# Designing an antibody against a DUF2283 domain-containing protein

The target was a DUF2283 domain-containing protein from Pseudomonadota: MNQTYDSSTDSLYLEVRPLPSRRTGEVEEDVFLDLGEDGDPFGYDIKHASEKTELVQRFMRECDHQARSPCAE

The starting antibody Fv, numbered sequentially along each chain: VH: QVQLQQSGPGLVKPSQTLSLTCGISGDSITSSGASWNWLRQSPSRGLEWLGRTHGSPSLSNDYAVSMKSRITINPDTSRNQFSLQLNSVTPEDTAVYYCARKSVPEDGSGPAAFDVWGRGTLVTVSS VL: QSVLTQPPSASGTPGQRVTISCSGSSSNIGMAGVNWYQQVPGKPPKLLIYYNKRPSSGVSDRFSGSKSGTSASLAISGLQSEDEADYYCEAFEVFRRRSVFGGGTKLTVL

Co-folded model of the target and the binder:
């Protein structure tokens, strides 16, 4: 998972997959979900990211936990 | 309007293979933003997702971990249908089986949801 | 056990508002939101609410949904006898690439 922060907009993007996708509405306040052509989540755009550290950590912990070990499922 | 037509036998003996087919009308199995799914429902297990295909050879199937060793879902693009094979069945596999499309809803603004369902097929596994 | 947790039953009288909860985790509802399905006995499930709060086509505005973090709720206002059905929540687990369901809630209209 890759991440990109844009300080001019205070937006953090968490890329689940490397391909561009379609932007949806909010999955929750300030979190926008992008979908791939298969309809699966592709990335997350978190607005006001510097002000929402608990929200950011929640999404990042999920991505980090899933990347640790395939067998931990 | 999209419809799913299920077919297959309703009685299977233990240790045999359960085989079901789902025909698609009003949509293409290769539609972008859609996946084609098998689910089942029983009083003891509730509603349970088994696996999916996207109908595209470039996208791999996904299967429930508990089913992975026994399940195969095969798309058939020339017939616009997809099938379920579940090997080595036991009476615990007795359930109503559904095929369903999971697709981005009409306005395209959200993630996929199960918006079209087959009518269900009761499969009983009994000796 | 179902991955998402719902109460097994709920009840109300005609005209009342009833809510059905769905508890998930950060790996499913938290990452992808929730969908709701209505199942009348003898029929397949029918999509009712998608993406937390959006009504499916033809769904009465008496049905509404919400999400807070990893939990979700379906609300039915102006309860009617035809609302008597089973209700399921569902979410996608992004990294496991699987759909997970609640155990269902049987709604009885008294």
């Amino acid at each position: 998972m890759n991440q990109t922060y844009d300080s001019s907009t205070d937006s953090l993007y968490l890329e689940v997959r490397p391909l561009p996708s379609r932007r949806t509405g909010e999955v929750e306040e300030d979190v926008f979900l992008d979908l791939g052509e298969d309809g699966d989540p592709f990335g997350y755009d978190i607005k006001h990211a510097s002000e929402k550290t608990e929200l950011v950590q929640r999404f990042m912990r999920e991505c980090d936990h899933q990347a640790r070990s395939p067998c931990a499922e | 309007q999209v419809q799913l037509q299920q077919s297959g036998p309703g009685l299977v003996k233990p240790s045999q293979t359960l085989s079901l087919t789902c025909g698609i009308s009003g949509d293409s199995i290769t539609s972008s933003g859609a996946s084609w799914n098998w689910l089942r429902q029983s009083p003891s297990r509730g509603l349970e997702w088994l696996g999916r295909t996207h109908g595209s050879p470039s996208l791999s199937n996904d299967y429930a971990v508990s089913m992975k060793s026994r399940i195969t879902i095969n798309p058939d693009t020339s017939r616009n249908q997809f099938s379920l094979q579940l090997n080595s069945v036991t009476p615990e596999d007795t359930a109503v089986y559904y095929c369903a499309r999971k697709s981005v809803p009409e306005d395209g603004s959200g993630p996929a949801a199960f918006d079209v369902w087959g009518r269900g097929t009761l499969v009983t596994v009994s000796s | 056990q179902s991955v998402l947790t719902q109460p097994p039953s709920a009840s109300g009288t005609p005209g009342q508002r009833v809510t059905i909860s769905c508890s998930g985790s950060s790996s499913n509802i938290g990452m992808a939101g929730v969908n709701w399905y209505q199942q009348v006995p003898g029929k397949p499930p029918k999509l009712l609410i998608y993406y937390n709060k959006r009504p499916s086509s033809g769904v009465s505005d008496r049905f509404s949904g919400s999400k807070s973090g990893t939990s979700a709720s379906l609300a039915i206002s102006g309860l009617q006898s035809e609302d008597e059905a089973d209700y399921y929540c569902e979410a996608f687990e992004v990294f496991r690439r699987r759909s997970v369901f609640g155990g269902g809630t049987k709604l009885t209209v008294l």

Every structure and outcome here came from comparing computer predictions, and none was measured.

## CDR-L1 and the heavy-chain loops

The first variant combined heavy-chain Leu59→Gly with light-chain Gly30→Glu. The predicted outcome was a large gain in binding, and it became the incumbent. Light-chain Gly30 had only grazed the target's Arg58, whereas glutamate formed a salt bridge with it and lay against Phe59, despite the nearby negative charge of target Glu28. Heavy-chain position 59 gave up a faint contact with target Asp38. The salt bridge was an appealing explanation, but two changes arrived together and the whole pose shifted.

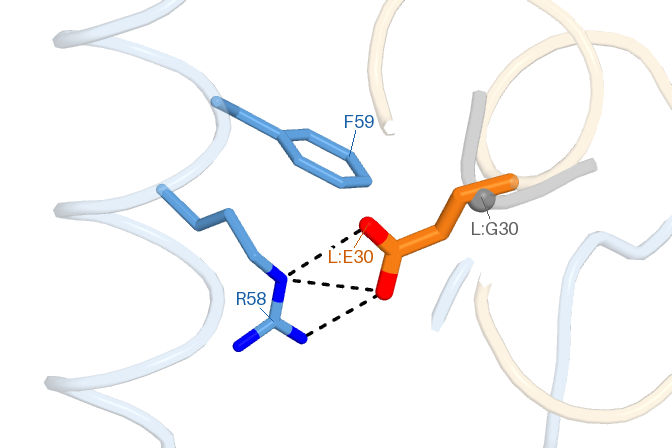
Light-chain Gly30→Glu beside target Arg58 and Phe59, with the old side chain in gray, the new one in orange and target residues in blue. In every panel, a dashed line is a polar contact in that particular model; the description keeps to bonds found in a majority of the models.

The variant with heavy-chain Ala112→Ser and light-chain Glu30→Gly was predicted to bind less avidly than the incumbent, and was dropped. Serine kept alanine's backbone hydrogen bond with target Gly39 and added one to the backbone of Asp38. Glycine, however, surrendered the contacts with target Arg58 and Phe59. That fit a useful role for the glutamate, although the serine could have contributed to the loss.

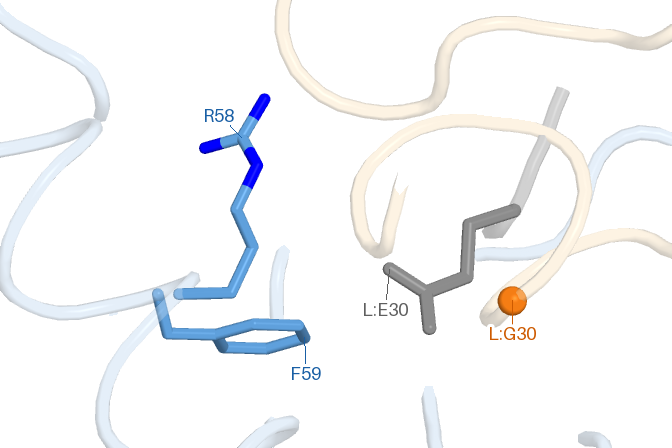
Light-chain Glu30→Gly, shown with target Arg58 and Phe59.

On the next prediction, light-chain Ser26→Asn would leave binding about the same, so serine stayed. It had touched both Arg58 and Glu62 on a target helix, while asparagine touched only Glu62. This spot seemed to tolerate either small polar side chain.

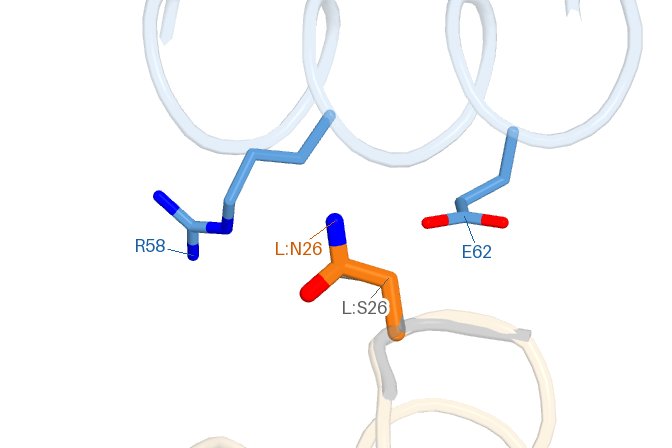
Light-chain Ser26→Asn near target Arg58 and Glu62.

Heavy-chain Ala34→Asn with light-chain Arg98→Lys brought no real change in predicted binding, and neither was kept. Asparagine just reached target Asp38, where alanine had made no steady contact. The light-chain swap preserved a positive charge at a position that engaged the target with neither side chain.

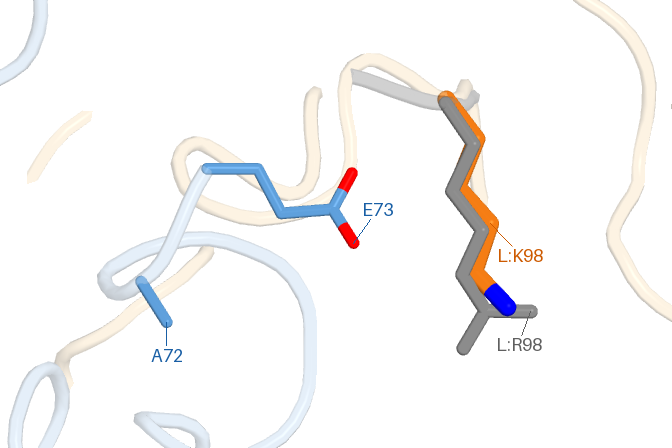
Light-chain Arg98→Lys, with target Ala72 and Glu73.

The light-chain Ala32→Met variant was expected to bind less tightly than the incumbent and was set aside. Alanine had sat lightly against target Pro41 and Tyr44, and the longer methionine pressed against Leu33 and Pro41. Meanwhile, light-chain Val94 and Phe95 both lost touch with target Val16. The added bulk may have bought local contact at the expense of the neighboring loop's fit.

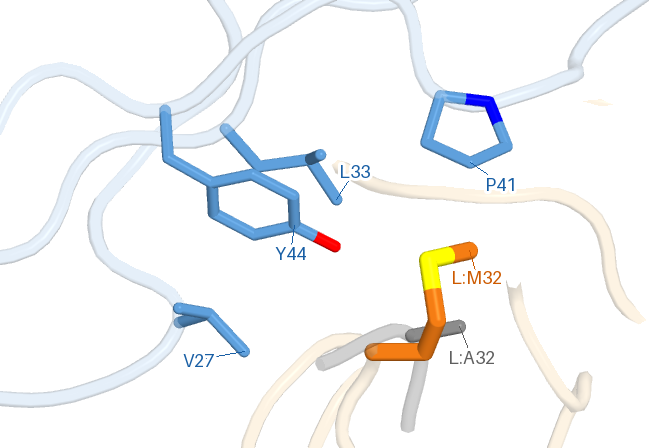
Light-chain Ala32→Met among target Val27, Leu33, Pro41 and Tyr44.

## The CDR3 loops and their neighbors

Heavy-chain Val104→Ile with light-chain Arg98→Leu was predicted to weaken binding, so the incumbent stood. Isoleucine retained valine's contact with target Arg23 and also reached Asp38 and Gly39. Light-chain position 98 still made no steady contact. New hydrogen bonds even appeared elsewhere, so the contacts did not explain the loss.

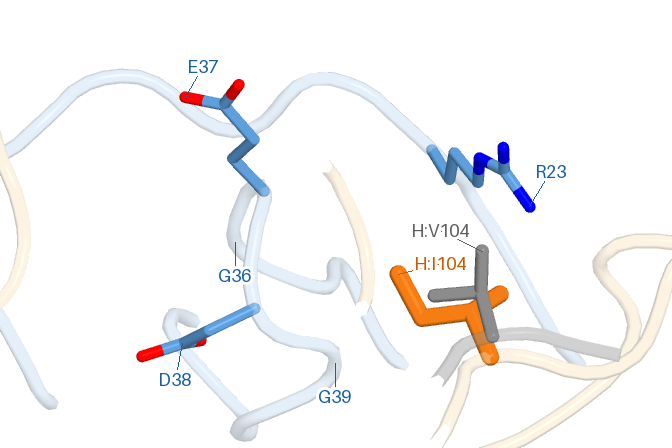
Heavy-chain Val104→Ile near target Arg23, Asp38 and Gly39.

The computed outcome of light-chain Phe95→Tyr was a gain in binding, making this variant the incumbent. Phenylalanine had nestled among target Met1, Val16, Glu62, Cys63 and Gln66. Tyrosine kept all of these but Gln66 and added a hydrogen bond to the backbone of Phe59. In this setting, its hydroxyl plausibly supplied a polar anchor while the ring preserved the packing.

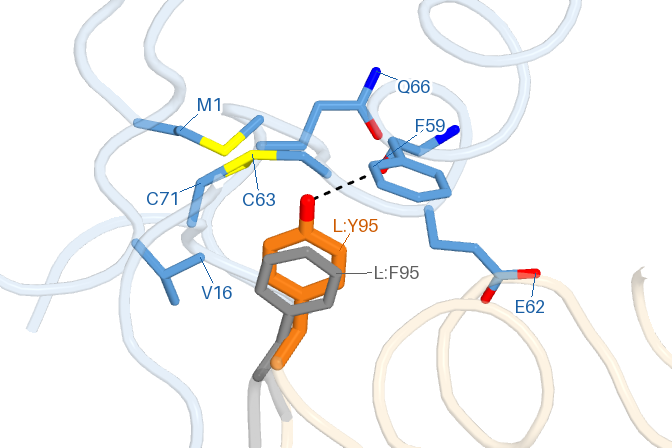
Light-chain Phe95→Tyr surrounded by target Met1, Val16, Phe59, Glu62, Cys63 and Gln66.

A variant carrying heavy-chain Gly33→Arg, light-chain Ser26→Tyr and light-chain Ser27→Thr was predicted to bind far less avidly than the incumbent, and was discarded. Heavy-chain Gly33 had skimmed target Glu37 and Asp38. Light-chain Ser26 had hydrogen-bonded to the backbone of target Arg58, and Ser27 to Glu62. All three replacements were larger, so crowding was possible, but the model could not place the antibody reliably enough to show it.

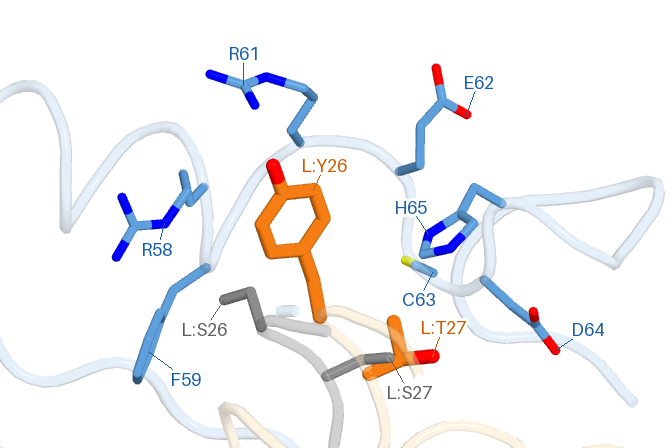
Light-chain Ser26→Tyr and Ser27→Thr beside target Arg58, Phe59 and Glu62.

On the following prediction, heavy-chain Ala34→Val, light-chain Tyr95→Phe and light-chain Arg97→Gln would together strengthen binding, and all three were carried forward. Light-chain Arg97 had lain against the target's Arg17, pairing two positive charges. Neutral glutamine instead hydrogen-bonded to Arg17 and to the backbone of Pro41. The restored phenylalanine traded the hydrogen bond to target Phe59 for packing against it, while the new valine brushed Glu37 and Asp38.

Elsewhere, heavy-chain Arg52 and Lys102 gained salt bridges with target Asp38 and Asp40, respectively. Relief of the repulsion at light-chain position 97 was a reasonable explanation, though untested alone. The tyrosine hydroxyl was evidently dispensable in this combination.

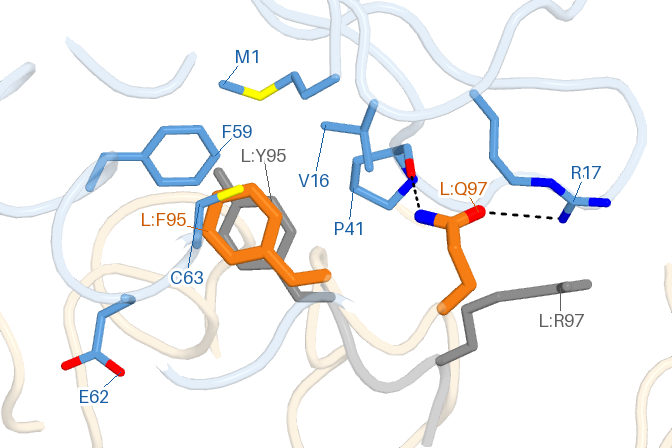
Light-chain Tyr95→Phe and Arg97→Gln with target Val16, Arg17, Pro41, Phe59 and Cys63.

Heavy-chain Gly108→Lys produced no real change in modelled binding and was not retained. Both residues made only glancing contact with target Arg23, probably too little for the added positive charge to matter.

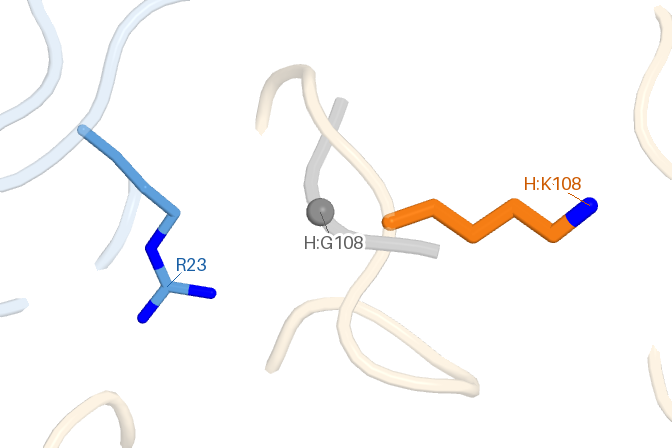
Heavy-chain Gly108→Lys near target Arg23.

The variant combining heavy-chain His54→Pro, heavy-chain Pro111→Gly and light-chain Glu93→Asp was expected to bind much less avidly than the incumbent, which remained in place. Heavy-chain His54 had hydrogen-bonded to target Asp38, and Pro111 had rested on Leu33, Leu35 and Pro41. Light-chain Glu93 had only skirted target Gln66. No dependable arrangement emerged for the variant. Proline could not donate histidine's hydrogen bond, and glycine lacked proline's nonpolar ring and rigidity, so either heavy-chain change might have been costly.

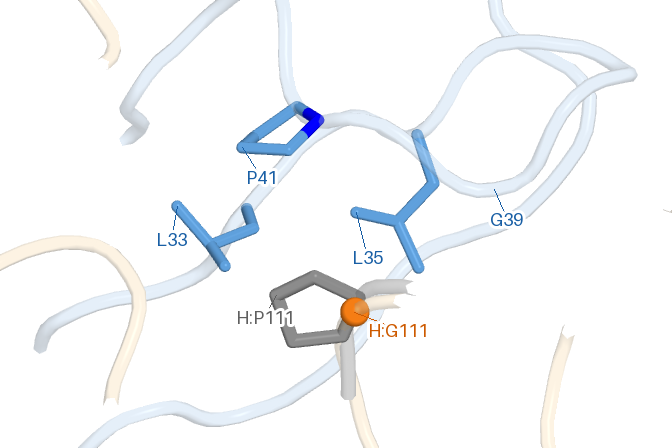
Heavy-chain Pro111→Gly beside target Leu33, Leu35, Gly39 and Pro41.

By the model's estimate, light-chain Arg96→Leu would make binding no different, and arginine stayed. It had leaned on target Gln66 and hydrogen-bonded to its backbone, but also sat near the positive Arg68. Leucine scarcely reached Gln66. Losing a hydrogen bond and losing a repulsion may have roughly cancelled.

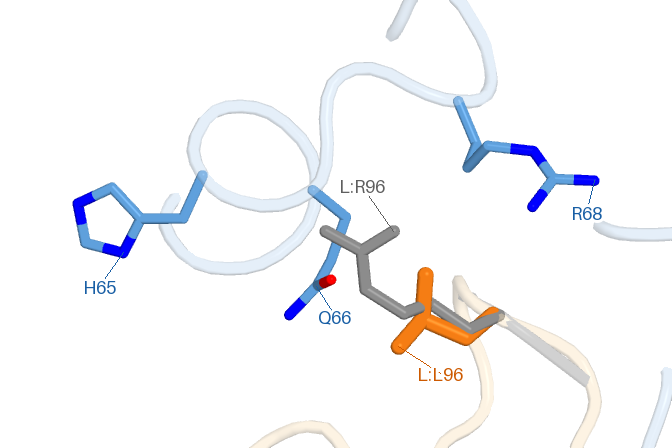
Light-chain Arg96→Leu near target His65, Gln66 and Arg68.

## The target's acidic loop and hydrophobic patches

The predicted outcome of heavy-chain Ser32→His, heavy-chain Ser60→Thr and light-chain Arg98→Glu was a gain in binding, and this variant became the incumbent. Histidine turned serine's faint touch on target Glu37 into a hydrogen bond. Threonine, at a position previously without steady contact, hydrogen-bonded to target Asp38 and met Arg17, while heavy-chain His54 let go of Asp38. Light-chain position 98 remained out of contact. The new hydrogen-bond donors suited this acidic loop, but no single change could be credited.

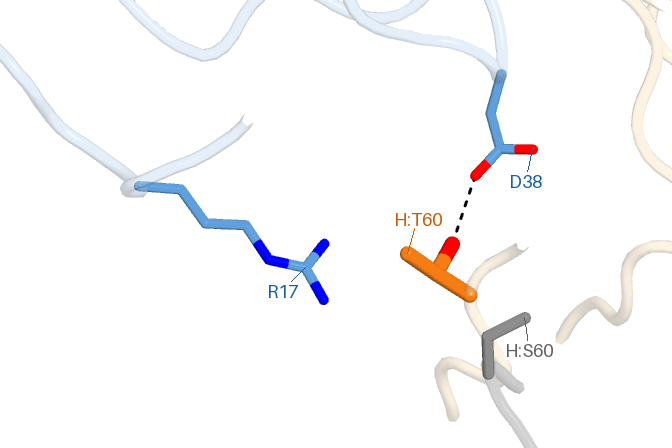
Heavy-chain Ser60→Thr with target Arg17 and Asp38.

The heavy-chain Gly108→Glu variant was expected to bind about as well as the incumbent and was not adopted. Despite its complementary charge, glutamate stayed at the fringe of target Arg23, as glycine had. With lysine also making little difference, this position appeared too peripheral for charge to count.

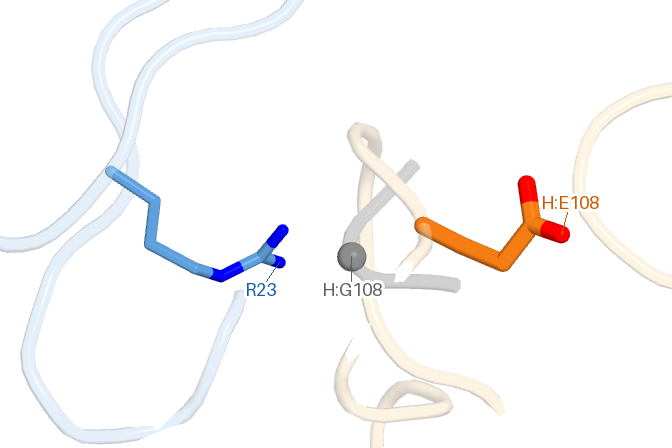
Heavy-chain Gly108→Glu near target Arg23.

On the next prediction, heavy-chain Arg52→Ile with heavy-chain Pro111→Ala would make binding much weaker, so both were rejected. Arg52 had formed salt bridges with target Asp38 and Asp40, despite lying near Arg17, and Pro111 had contacted target Leu35 and Pro41. The variant's position on the target was too uncertain to read contacts from. Isoleucine could not replace the salt bridges, but this was also the second large loss involving Pro111, so the blame could not be divided.

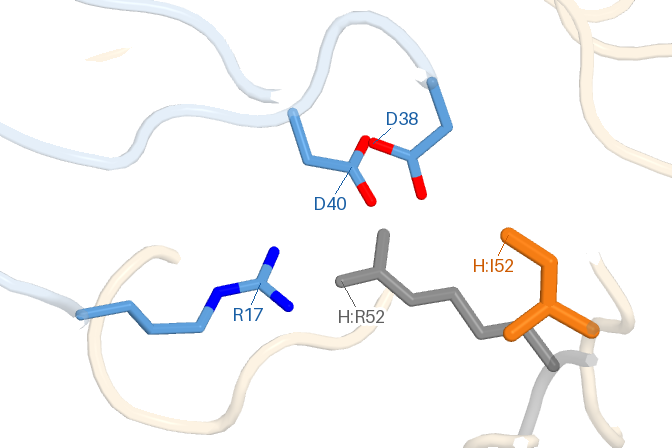
Heavy-chain Arg52→Ile with target Arg17, Asp38 and Asp40.

Light-chain Met31→Tyr with light-chain Arg96→Gln gave a large loss of predicted binding, and the incumbent was kept. Methionine had fitted among target Val31, Tyr44, Leu55 and Phe59, with a backbone hydrogen bond to Tyr44. Tyrosine touched the same residues plus Val27 and Glu28, but lost that bond. Glutamine kept arginine's hydrogen bond to the backbone of target Gln66 while dropping the one to its side chain.

Farther away, heavy-chain Ser35, Arg52 and Thr60 lost contacts with target Asp38. Since leucine had been tolerated at light-chain position 96, the likelier cause was a rigid ring replacing flexible methionine, although that change was never tried alone.

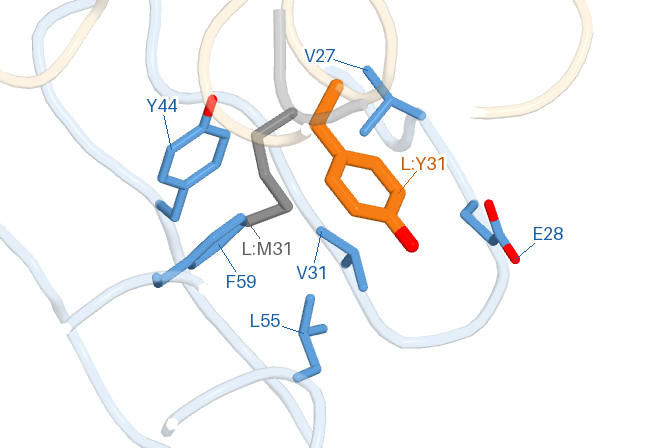
Light-chain Met31→Tyr among target Val27, Glu28, Val31, Tyr44, Leu55 and Phe59.

## The whole interface

The best design overall was the variant that introduced heavy-chain His32 and Thr60 and light-chain Glu98. It also carried heavy-chain Ala34→Val and Leu59→Gly, and light-chain Gly30→Glu and Arg97→Gln. Its interface was modelled with confidence, and it was predicted to bind far better than the starting antibody.

Its sequence was: VH: QVQLQQSGPGLVKPSQTLSLTCGISGDSITSHGVSWNWLRQSPSRGLEWLGRTHGSPSGTNDYAVSMKSRITINPDTSRNQFSLQLNSVTPEDTAVYYCARKSVPEDGSGPAAFDVWGRGTLVTVSS VL: QSVLTQPPSASGTPGQRVTISCSGSSSNIEMAGVNWYQQVPGKPPKLLIYYNKRPSSGVSDRFSGSKSGTSASLAISGLQSEDEADYYCEAFEVFRQESVFGGGTKLTVL

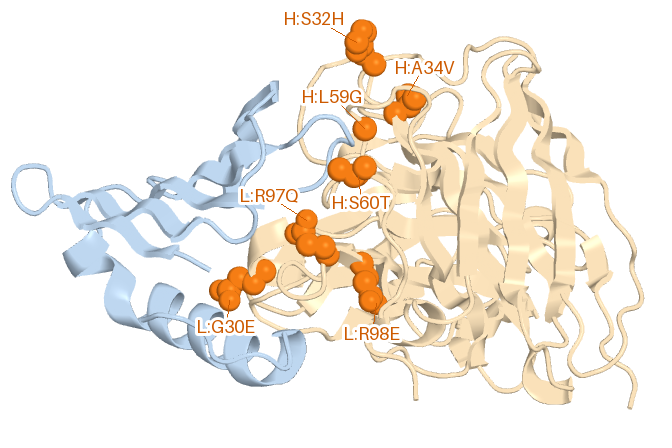
The final complex, with the target in pale blue, the antibody in pale orange and side chains that differ from the start as orange spheres.

Against the target's acidic loop of Glu37, Asp38 and Asp40, the predictions favored positive charges and hydrogen-bond donors: heavy-chain Arg52, Lys102, His32 and Thr60. Beside them, they favored keeping heavy-chain Pro111 against target Leu35 and Pro41.

On the light chain, the favored designs had flexible, nonpolar Met31 in the patch around target Tyr44 and Phe59, and an aromatic ring at position 95 by target Val16 and Cys63. Acidic Glu30 faced target Arg58, neutral Gln97 faced Arg17, and small polar residues at positions 26 and 27 lined the target helix.

The predictions argued against extra bulk at light-chain position 32 and, less directly, against a ring at light-chain position 31 or removing heavy-chain Arg52 or Pro111. Changing heavy-chain position 108 or light-chain position 96 alone offered little. Overall, they favored matching charges and preserving the existing fit over simply touching more of the target.